# A nanobody against Paragonimus dynein light chain

The starting design is a 120-residue nanobody that sets all three CDR loops against a mostly helical face of dynein light chain from Paragonimus.

Target sequence: MQDNSSHELNSETAFIELNEMPVGMQADAVRFTVDAMNKNHDEGIVAAYVKRVFDRTYEPSWHCVVGRNFGSCVGHEGRSFTYFYLRENAVLLFKCG

Starting nanobody: DVQLVESGGGLVQPGGSLRLSCAASGDSYSPIRMGWYRQAPGKQRELVATIPSYERTNYADSVKGRFTISRDNAKNTVYLQMNSLRPEDTAVYYCNADQLTIDGSEIDYWGQGTLVTVSS

Structure prediction before any mutation:
Amino acid sequence: MQDNSSHELNSETAFIELNEMPVGMQADAVRFTVDAMNKNHDEGIVAAYVKRVFDRTYEPSWHCVVGRNFGSCVGHEGRSFTYFYLRENAVLLFKCG
Amino acid sequence: DVQLVESGGGLVQPGGSLRLSCAASGDSYSPIRMGWYRQAPGKQRELVATIPSYERTNYADSVKGRFTISRDNAKNTVYLQMNSLRPEDTAVYYCNADQLTIDGSEIDYWGQGTLVTVSS
Repeated sequence: MQDNSSHELNSETAFIELNEMPVGMQADAVRFTVDAMNKNHDEGIVAAYVKRVFDRTYEPSWHCVVGRNFGSCVGHEGRSFTYFYLRENAVLLFKCG
Repeated sequence: DVQLVESGGGLVQPGGSLRLSCAASGDSYSPIRMGWYRQAPGKQRELVATIPSYERTNYADSVKGRFTISRDNAKNTVYLQMNSLRPEDTAVYYCNADQLTIDGSEIDYWGQGTLVTVSS
């Protein structure tokens, strides 16, 4: 059996499509997205949570989009961009501003 | 709710070392930041060190080079290694964690504190 410490990191796998942030920061993006999705399935609420957590953890201004199917083209600061799939959603998270 | 339990305080001579631990238990959202604060008798609580989930540790000037904050995600525990202790480090040390909930509320959790006494 797995122990308690590995459940949250290994119980949910994101498919990383494009990442331009440090490994630890990207791990946070997935972890906090999982936290939010476990509490609410509304994409806008999940995006708001992840954006707010990143603003407080990594300083403003972060932007987050969560949805099943969307196109995007954004400018972002260096080392501050990730785009991944989790469950049935794409998640775009980046810093600009 | 999250409960924070500190341990590792005690009496130590100047120049000595102690290692404080803070275990987080209970439900829910990952803390966005954990840290240590201290309060000496008759003084206001002051920041000692903070650790977000990656890289950006922050220390009070008075402890830089002597104290090291670290975390063990597997045990949901944050540590404070205190070296080269001085009498002015005598205080109650409190663990703190900040959590953001889905509805946008910020919740701070505090432990009950652990006493560190640095005395001859």

Numbering runs sequentially along each chain and follows no antibody scheme. Every structure and effect on binding described here is computed, not measured.

In CDR1, Y29 lies against target K39 and Y49, S30 hydrogen-bonds to target R31 and D35, and I32 rests on target F32, V53 and R56. In CDR2, S53 hydrogen-bonds to target D28, and Y54 covers target G24, M25 and Y58. In CDR3, L100 meets target Y49, R52 and V53, I102 sits against target A36, I45 and Y49, and E106 forms a salt bridge with target R56.

All replacements are in the binder. Each mutant is built on and compared with the reference, the best design up to that point.

## S30R and I102V

Following S30R and I102V, predicted binding is greatly reduced. The mutant has no reliable pose. Arginine would bring bulk and positive charge beside target R31, while valine would reach less far toward target A36, I45 and Y49. Either could be responsible.

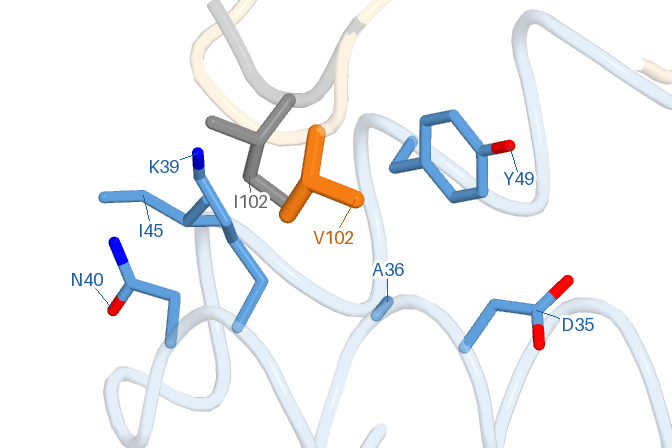
I102V beside target A36, I45 and Y49, with the old side chain gray, the new one orange and target residues blue. These views use one predicted model apiece and draw its polar contacts as dashes; the text follows the consensus of the predictions, so the two can differ.

## I32A

What I32A produces is weaker predicted binding. No dependable placement emerges. Isoleucine lies against target F32, V53 and R56, and a lone methyl group probably leaves that largely nonpolar patch underfilled.

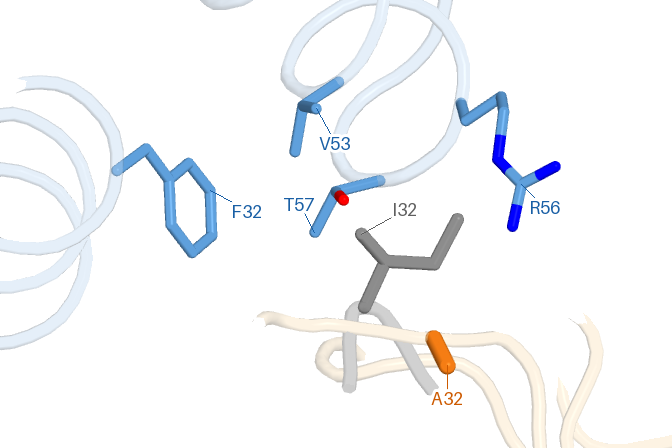
I32A with target F32, V53 and R56.

## Y29Q, S30I, S53M and G104E

With Y29Q, S30I, S53M and G104E, computed binding goes down sharply. The pose becomes uncertain. The set removes the ring beside target K39 and Y49 and the hydroxyls facing target D28, R31 and D35, and adds an acid near target R52. The effects cannot be separated.

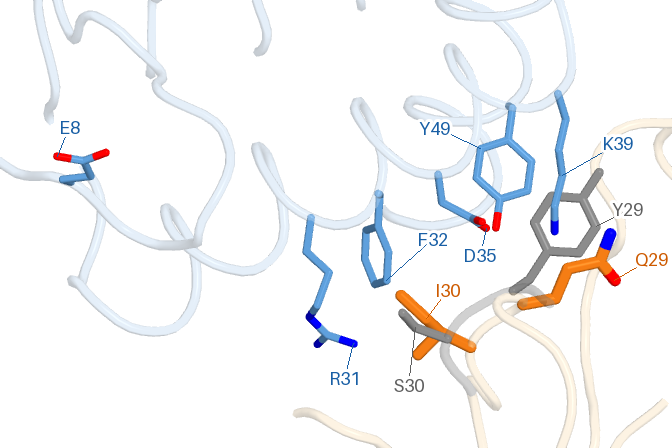
S30I and Y29Q near target R31, D35, K39 and Y49.

## P52K

With P52K in place, predicted binding is stronger than for the starting design. Proline only grazes target T57, whereas lysine lies along it and hydrogen-bonds to the backbone of target R56. A long chain ending in a donor seems suited to spanning this gap. K52 enters the reference.

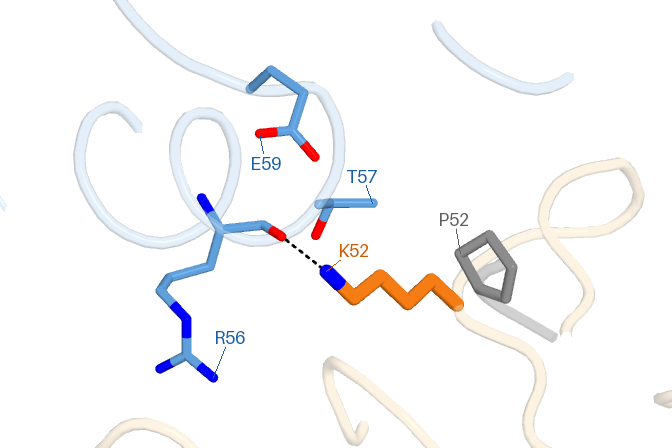
P52K with target R56, T57 and E59.

## S30E

Following S30E, modelled binding is reduced. Glutamate forms a salt bridge with target R31 and keeps the backbone hydrogen bond to target D35, but loses serine's side-chain bond to that aspartate. Crowding one carboxylate against another probably costs more than the bridge returns.

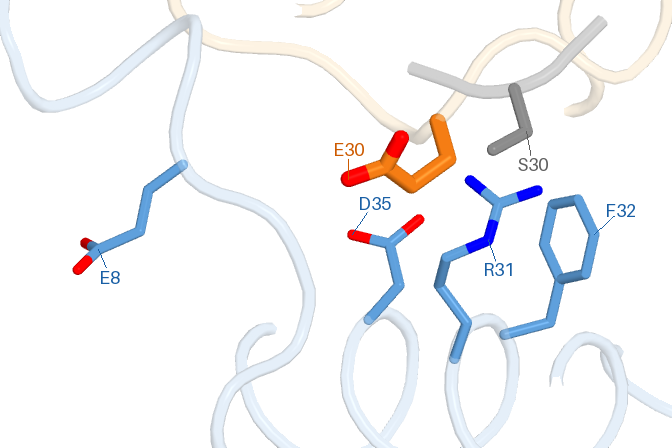
S30E among target R31, F32 and D35.

## K52N

K52N produces much weaker predicted binding. The mutant cannot be placed with confidence. Asparagine is neutral and may be too short to reproduce lysine's contacts with target R56 and T57, although this hardly explains the whole drop, since proline supports a pose with little contact.

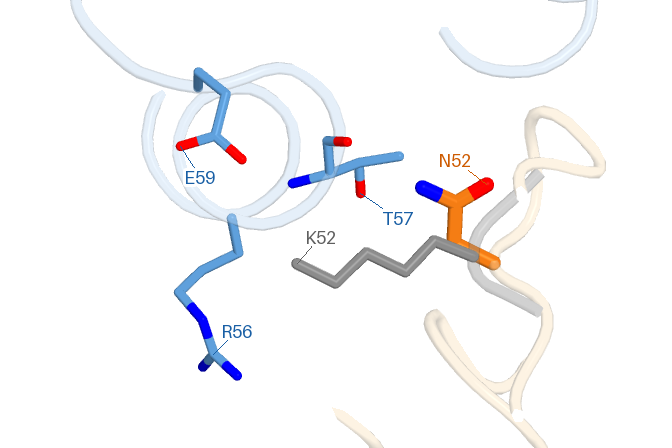
K52N laid onto the earlier design's pose, near target R56, T57 and E59.

## P31R, I32F, K52I and I102L

What happens with P31R, I32F, K52I and I102L is that expected binding falls steeply. No trustworthy pose results. The binder gains a positive charge near target R31, loses the lysine that bonds to the target backbone, and reshapes both nonpolar contacts at 32 and 102. No single cause is isolated.

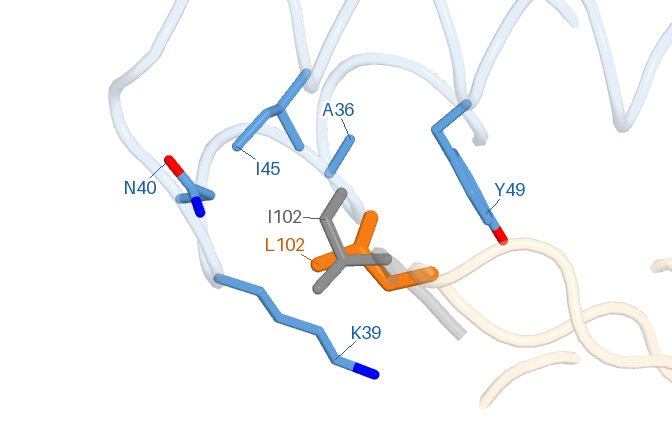
I102L beside target A36, I45 and Y49.

## D98W and I102S

With D98W and I102S in place, predicted binding is weaker than for the reference. Tryptophan leans on target R56, which aspartate only brushes. S102 makes a backbone hydrogen bond to target R52 but gives up isoleucine's contacts with target A36, I45 and Y49. Vacating that hydrophobic site is a plausible cause, though untested alone.

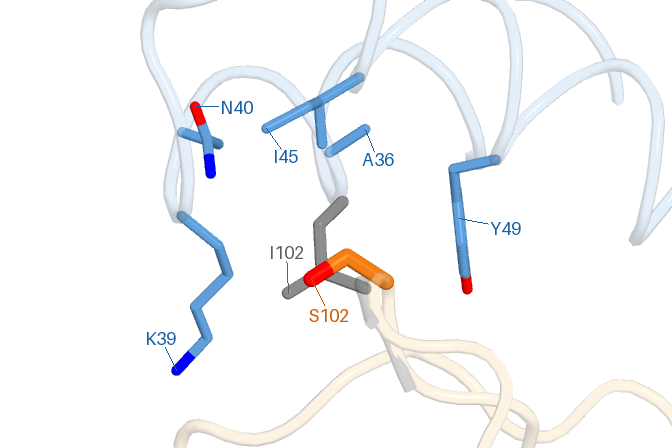
I102S near target A36, I45 and Y49.

## R33K, S53G, L100I and S105K

Following R33K, S53G, L100I and S105K, computed binding is enhanced. I100 keeps leucine's backbone bond to target Y49 and its contacts with target R52 and V53, and now also presses against target Y49 and R56. Glycine gives up the contact S53 has by now made with target Y58, but binder Y54 gains backbone bonds to target D28 and Y58. Neither new lysine touches the target steadily. The credit cannot be divided, and all four are carried forward.

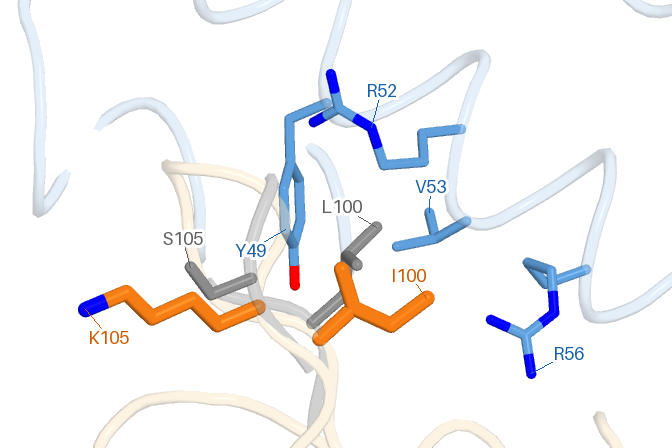
L100I and S105K with target Y49, R52, V53 and R56.

## Y29F

What Y29F produces is weaker modelled binding. Without its hydroxyl, the ring leaves target K39 and Y49 and merely skims target D35. Neighboring binder S30 also loses its hydrogen bonds to that aspartate. The loop appears to shift, though the contacts do not show why so small a change would move it.

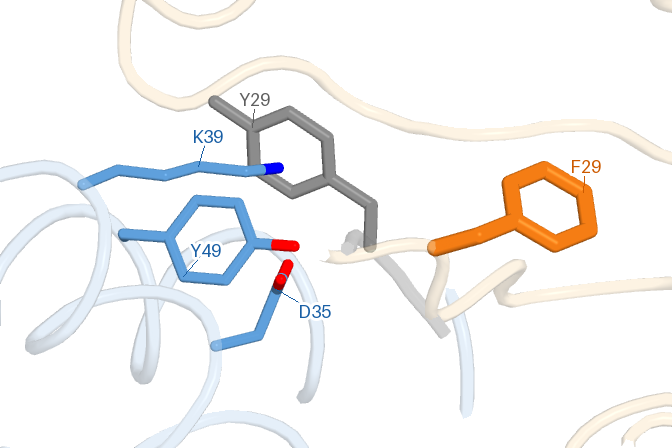
Y29F near target D35, K39 and Y49.

## R56I and D98V

With R56I and D98V, predicted binding goes up. Binder I56 keeps the arginine's contact with target Y58 but loses its bond to the target T57 backbone and its salt bridge with target E59. Binder K52 takes over that bridge, releasing the target R56 backbone. Position 98 has no steady contact before or after. One cation may serve the glutamate better than two competing ones, but neither replacement is tested alone. Both join the reference.

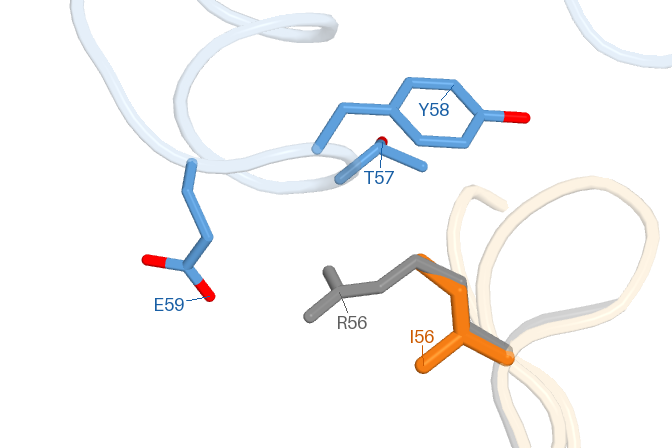
Binder R56I beside target T57, Y58 and E59.

## S28I

With S28I in place, expected binding is about the same as for the reference. Serine's hydrogen bond to target K39 disappears, and isoleucine finds no lasting partner. The bond is probably worth little, as is common where water can substitute. The reference is kept.

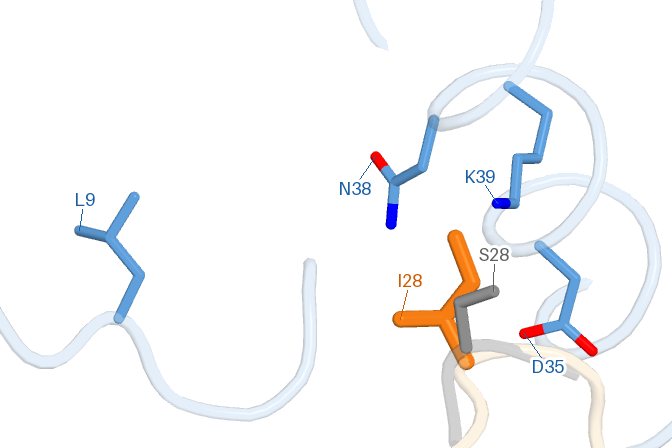
S28I near target D35, N38 and K39.

## Y29M and Y54H

Following Y29M and Y54H, predicted binding is essentially unaltered. Methionine preserves the contacts with target K39 and Y49 and adds target D35. Histidine retains target G24 and the backbone bonds to target D28 and Y58, but no longer covers target P22, M25 or Y58. Both may be tolerated, or their effects may cancel. Neither is adopted.

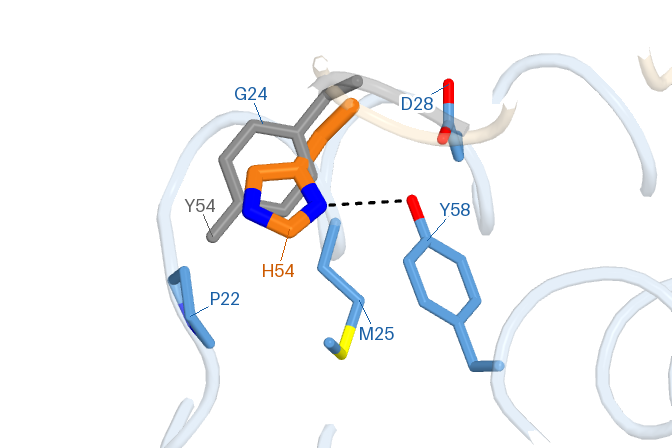
Y54H with target P22, G24, M25, D28 and Y58.

## S28G and Y54R

Together, S28G and Y54R produce weaker computed binding. Glycine drops the side-chain bond to target K39. Arginine only brushes target G24 and Y58, without tyrosine's close packing or backbone bonds. Since S28I loses the same lysine bond harmlessly, the likelier cause is a flexible cation replacing a ring on a largely nonpolar patch.

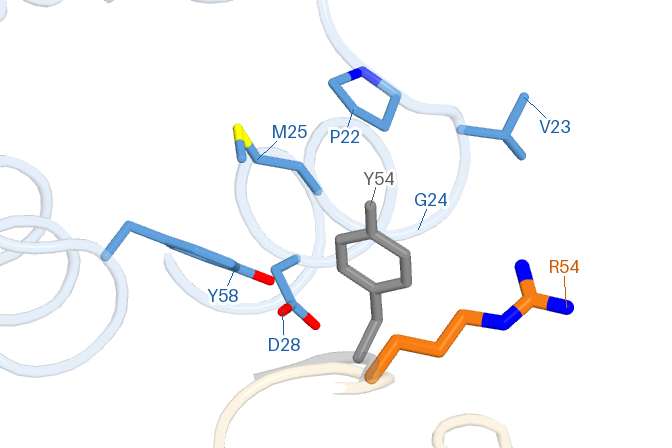
Y54R near target P22, G24, M25 and Y58.

## G53S

What happens to predicted binding with G53S is that it goes down. Serine hydrogen-bonds to target D28 and Y58, which glycine scarcely reaches. However, binder Y54 loses target P22 and M25 and its backbone bond to target D28. Glycine's small size or backbone freedom apparently lets its neighbor settle more fully.

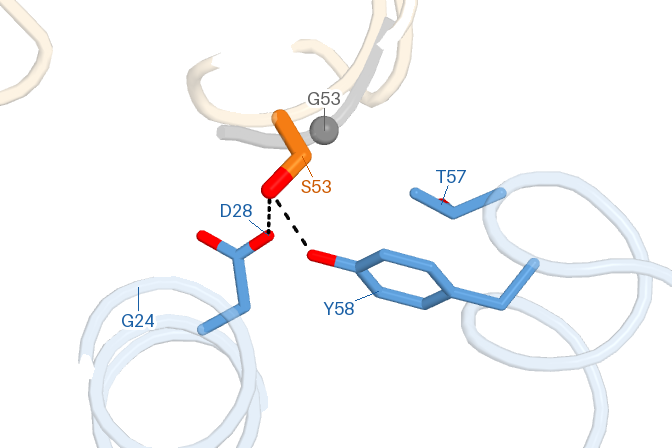
G53S with target D28, T57 and Y58.

## E106D

With E106D in place, modelled binding roughly matches the reference. The shorter acid still forms the salt bridge with target R56, and binder I32 regains contact with that arginine. Either length seems adequate for so flexible a partner. Glutamate stays.

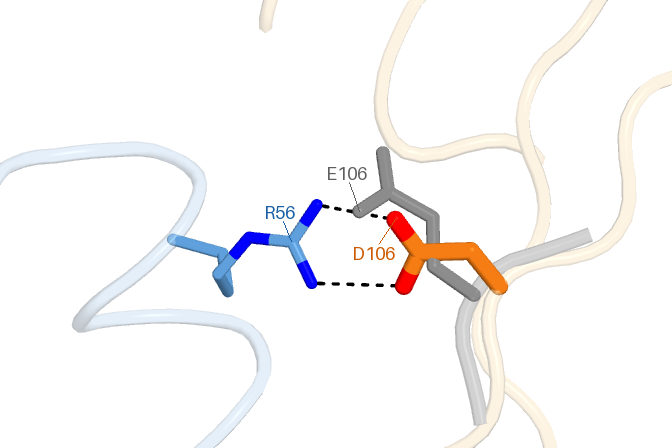
E106D and target R56.

## S28G and Q99I

Following S28G and Q99I, predicted binding is enhanced. Serine's bond to target K39 is lost, but the backbone of binder D27 now bonds to that lysine. Position 99 makes no steady contact as either residue. Glycine may let CDR1 adjust, or isoleucine may shape CDR3, and the contacts do not decide between them. Both pass into the reference.

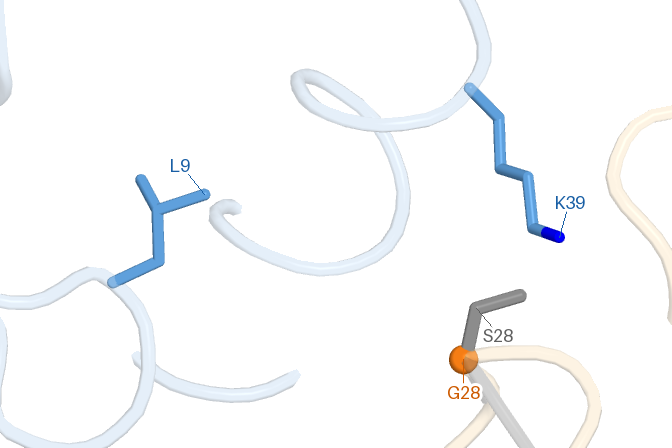
S28G with target L9 and K39.

## G28Q, S30W, I32T and G53N

What G28Q, S30W, I32T and G53N produce is far weaker predicted binding. Glutamine only grazes target K39, and tryptophan lacks serine's side-chain bond to target D35. Threonine still meets target F32 and V53, but with less nonpolar surface. Asparagine bonds to target Y58, while binder D27 and Y54 lose their backbone bonds to the target. The disturbance of Y54 echoes G53S, though any of the four may contribute.

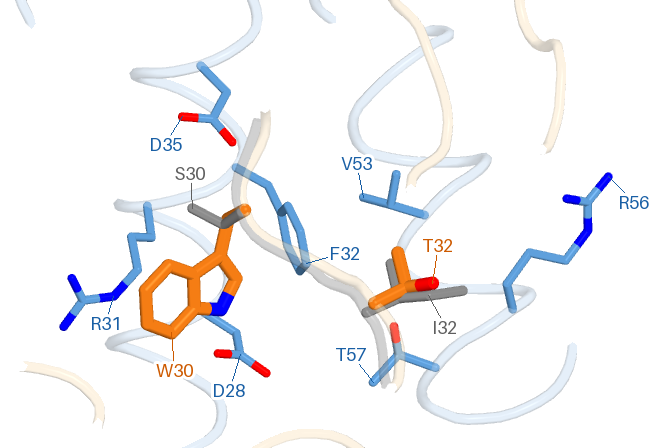
S30W and I32T near target R31, F32, D35 and V53.

## T101S and G104Y

With T101S and G104Y, computed binding stays about level. Position 101 remains in slight contact with target Y49. Tyrosine spreads over target A48, Y49 and R52, but binder I32 loses target V53, and binder Y54 its backbone bond to target D28. Gains and losses may offset each other, and the reference stands.

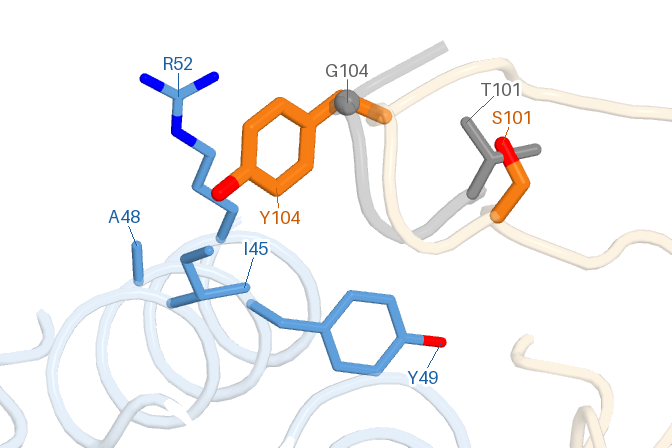
G104Y and T101S beside target A48, Y49 and R52.

## The final design

The best design overall is the mutant that adds S28G and Q99I to the earlier R33K, P52K, S53G, R56I, D98V, L100I and S105K. It has a confidently modelled interface and is predicted to bind far better than the start.

Final nanobody: DVQLVESGGGLVQPGGSLRLSCAASGDGYSPIKMGWYRQAPGKQRELVATIKGYEITNYADSVKGRFTISRDNAKNTVYLQMNSLRPEDTAVYYCNAVIITIDGKEIDYWGQGTLVTVSS

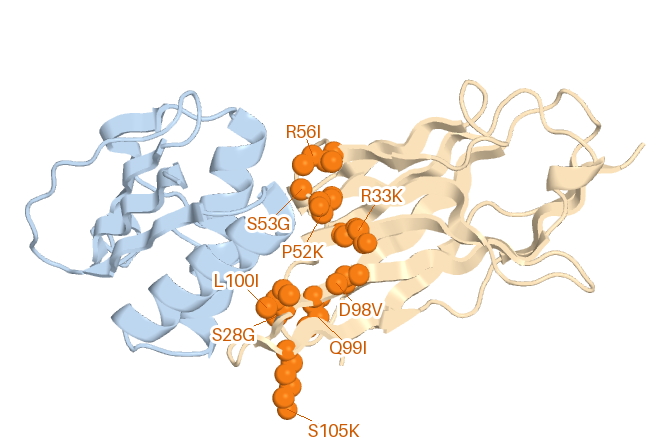
The final complex, with the target pale blue, the binder pale orange and side chains that differ from the start as orange spheres.

## What the target asks of a binder

The predictions favor nonpolar side chains along the target's helices. Binder I32 covers target F32 and V53, I100 lies against target Y49, R52, V53 and R56, and I102 meets target A36, K39, I45 and Y49. Evidence is most direct at 32, since the other two change only in combination. Tyrosines suit binder position 29, against target K39 and Y49, and position 54, over target P22, G24, M25 and Y58. Methionine and histidine, respectively, are tolerated there as a pair.

Among polar contacts, the predictions favor a small hydroxyl at binder 30 for target D35, lysine at 52 for target T57 and E59, and either acid at 106 for target R56. Glycine at 53 appears to help Y54 sit closely.

They argue against shrinking I32, phenylalanine at 29, glutamate at 30 and asparagine at 52. Less directly, they disfavor bulk at 30 and 53, serine at 102 and arginine at 54. A new hydrogen bond or salt bridge brings no predicted benefit when it unseats a neighbor or places like charges together.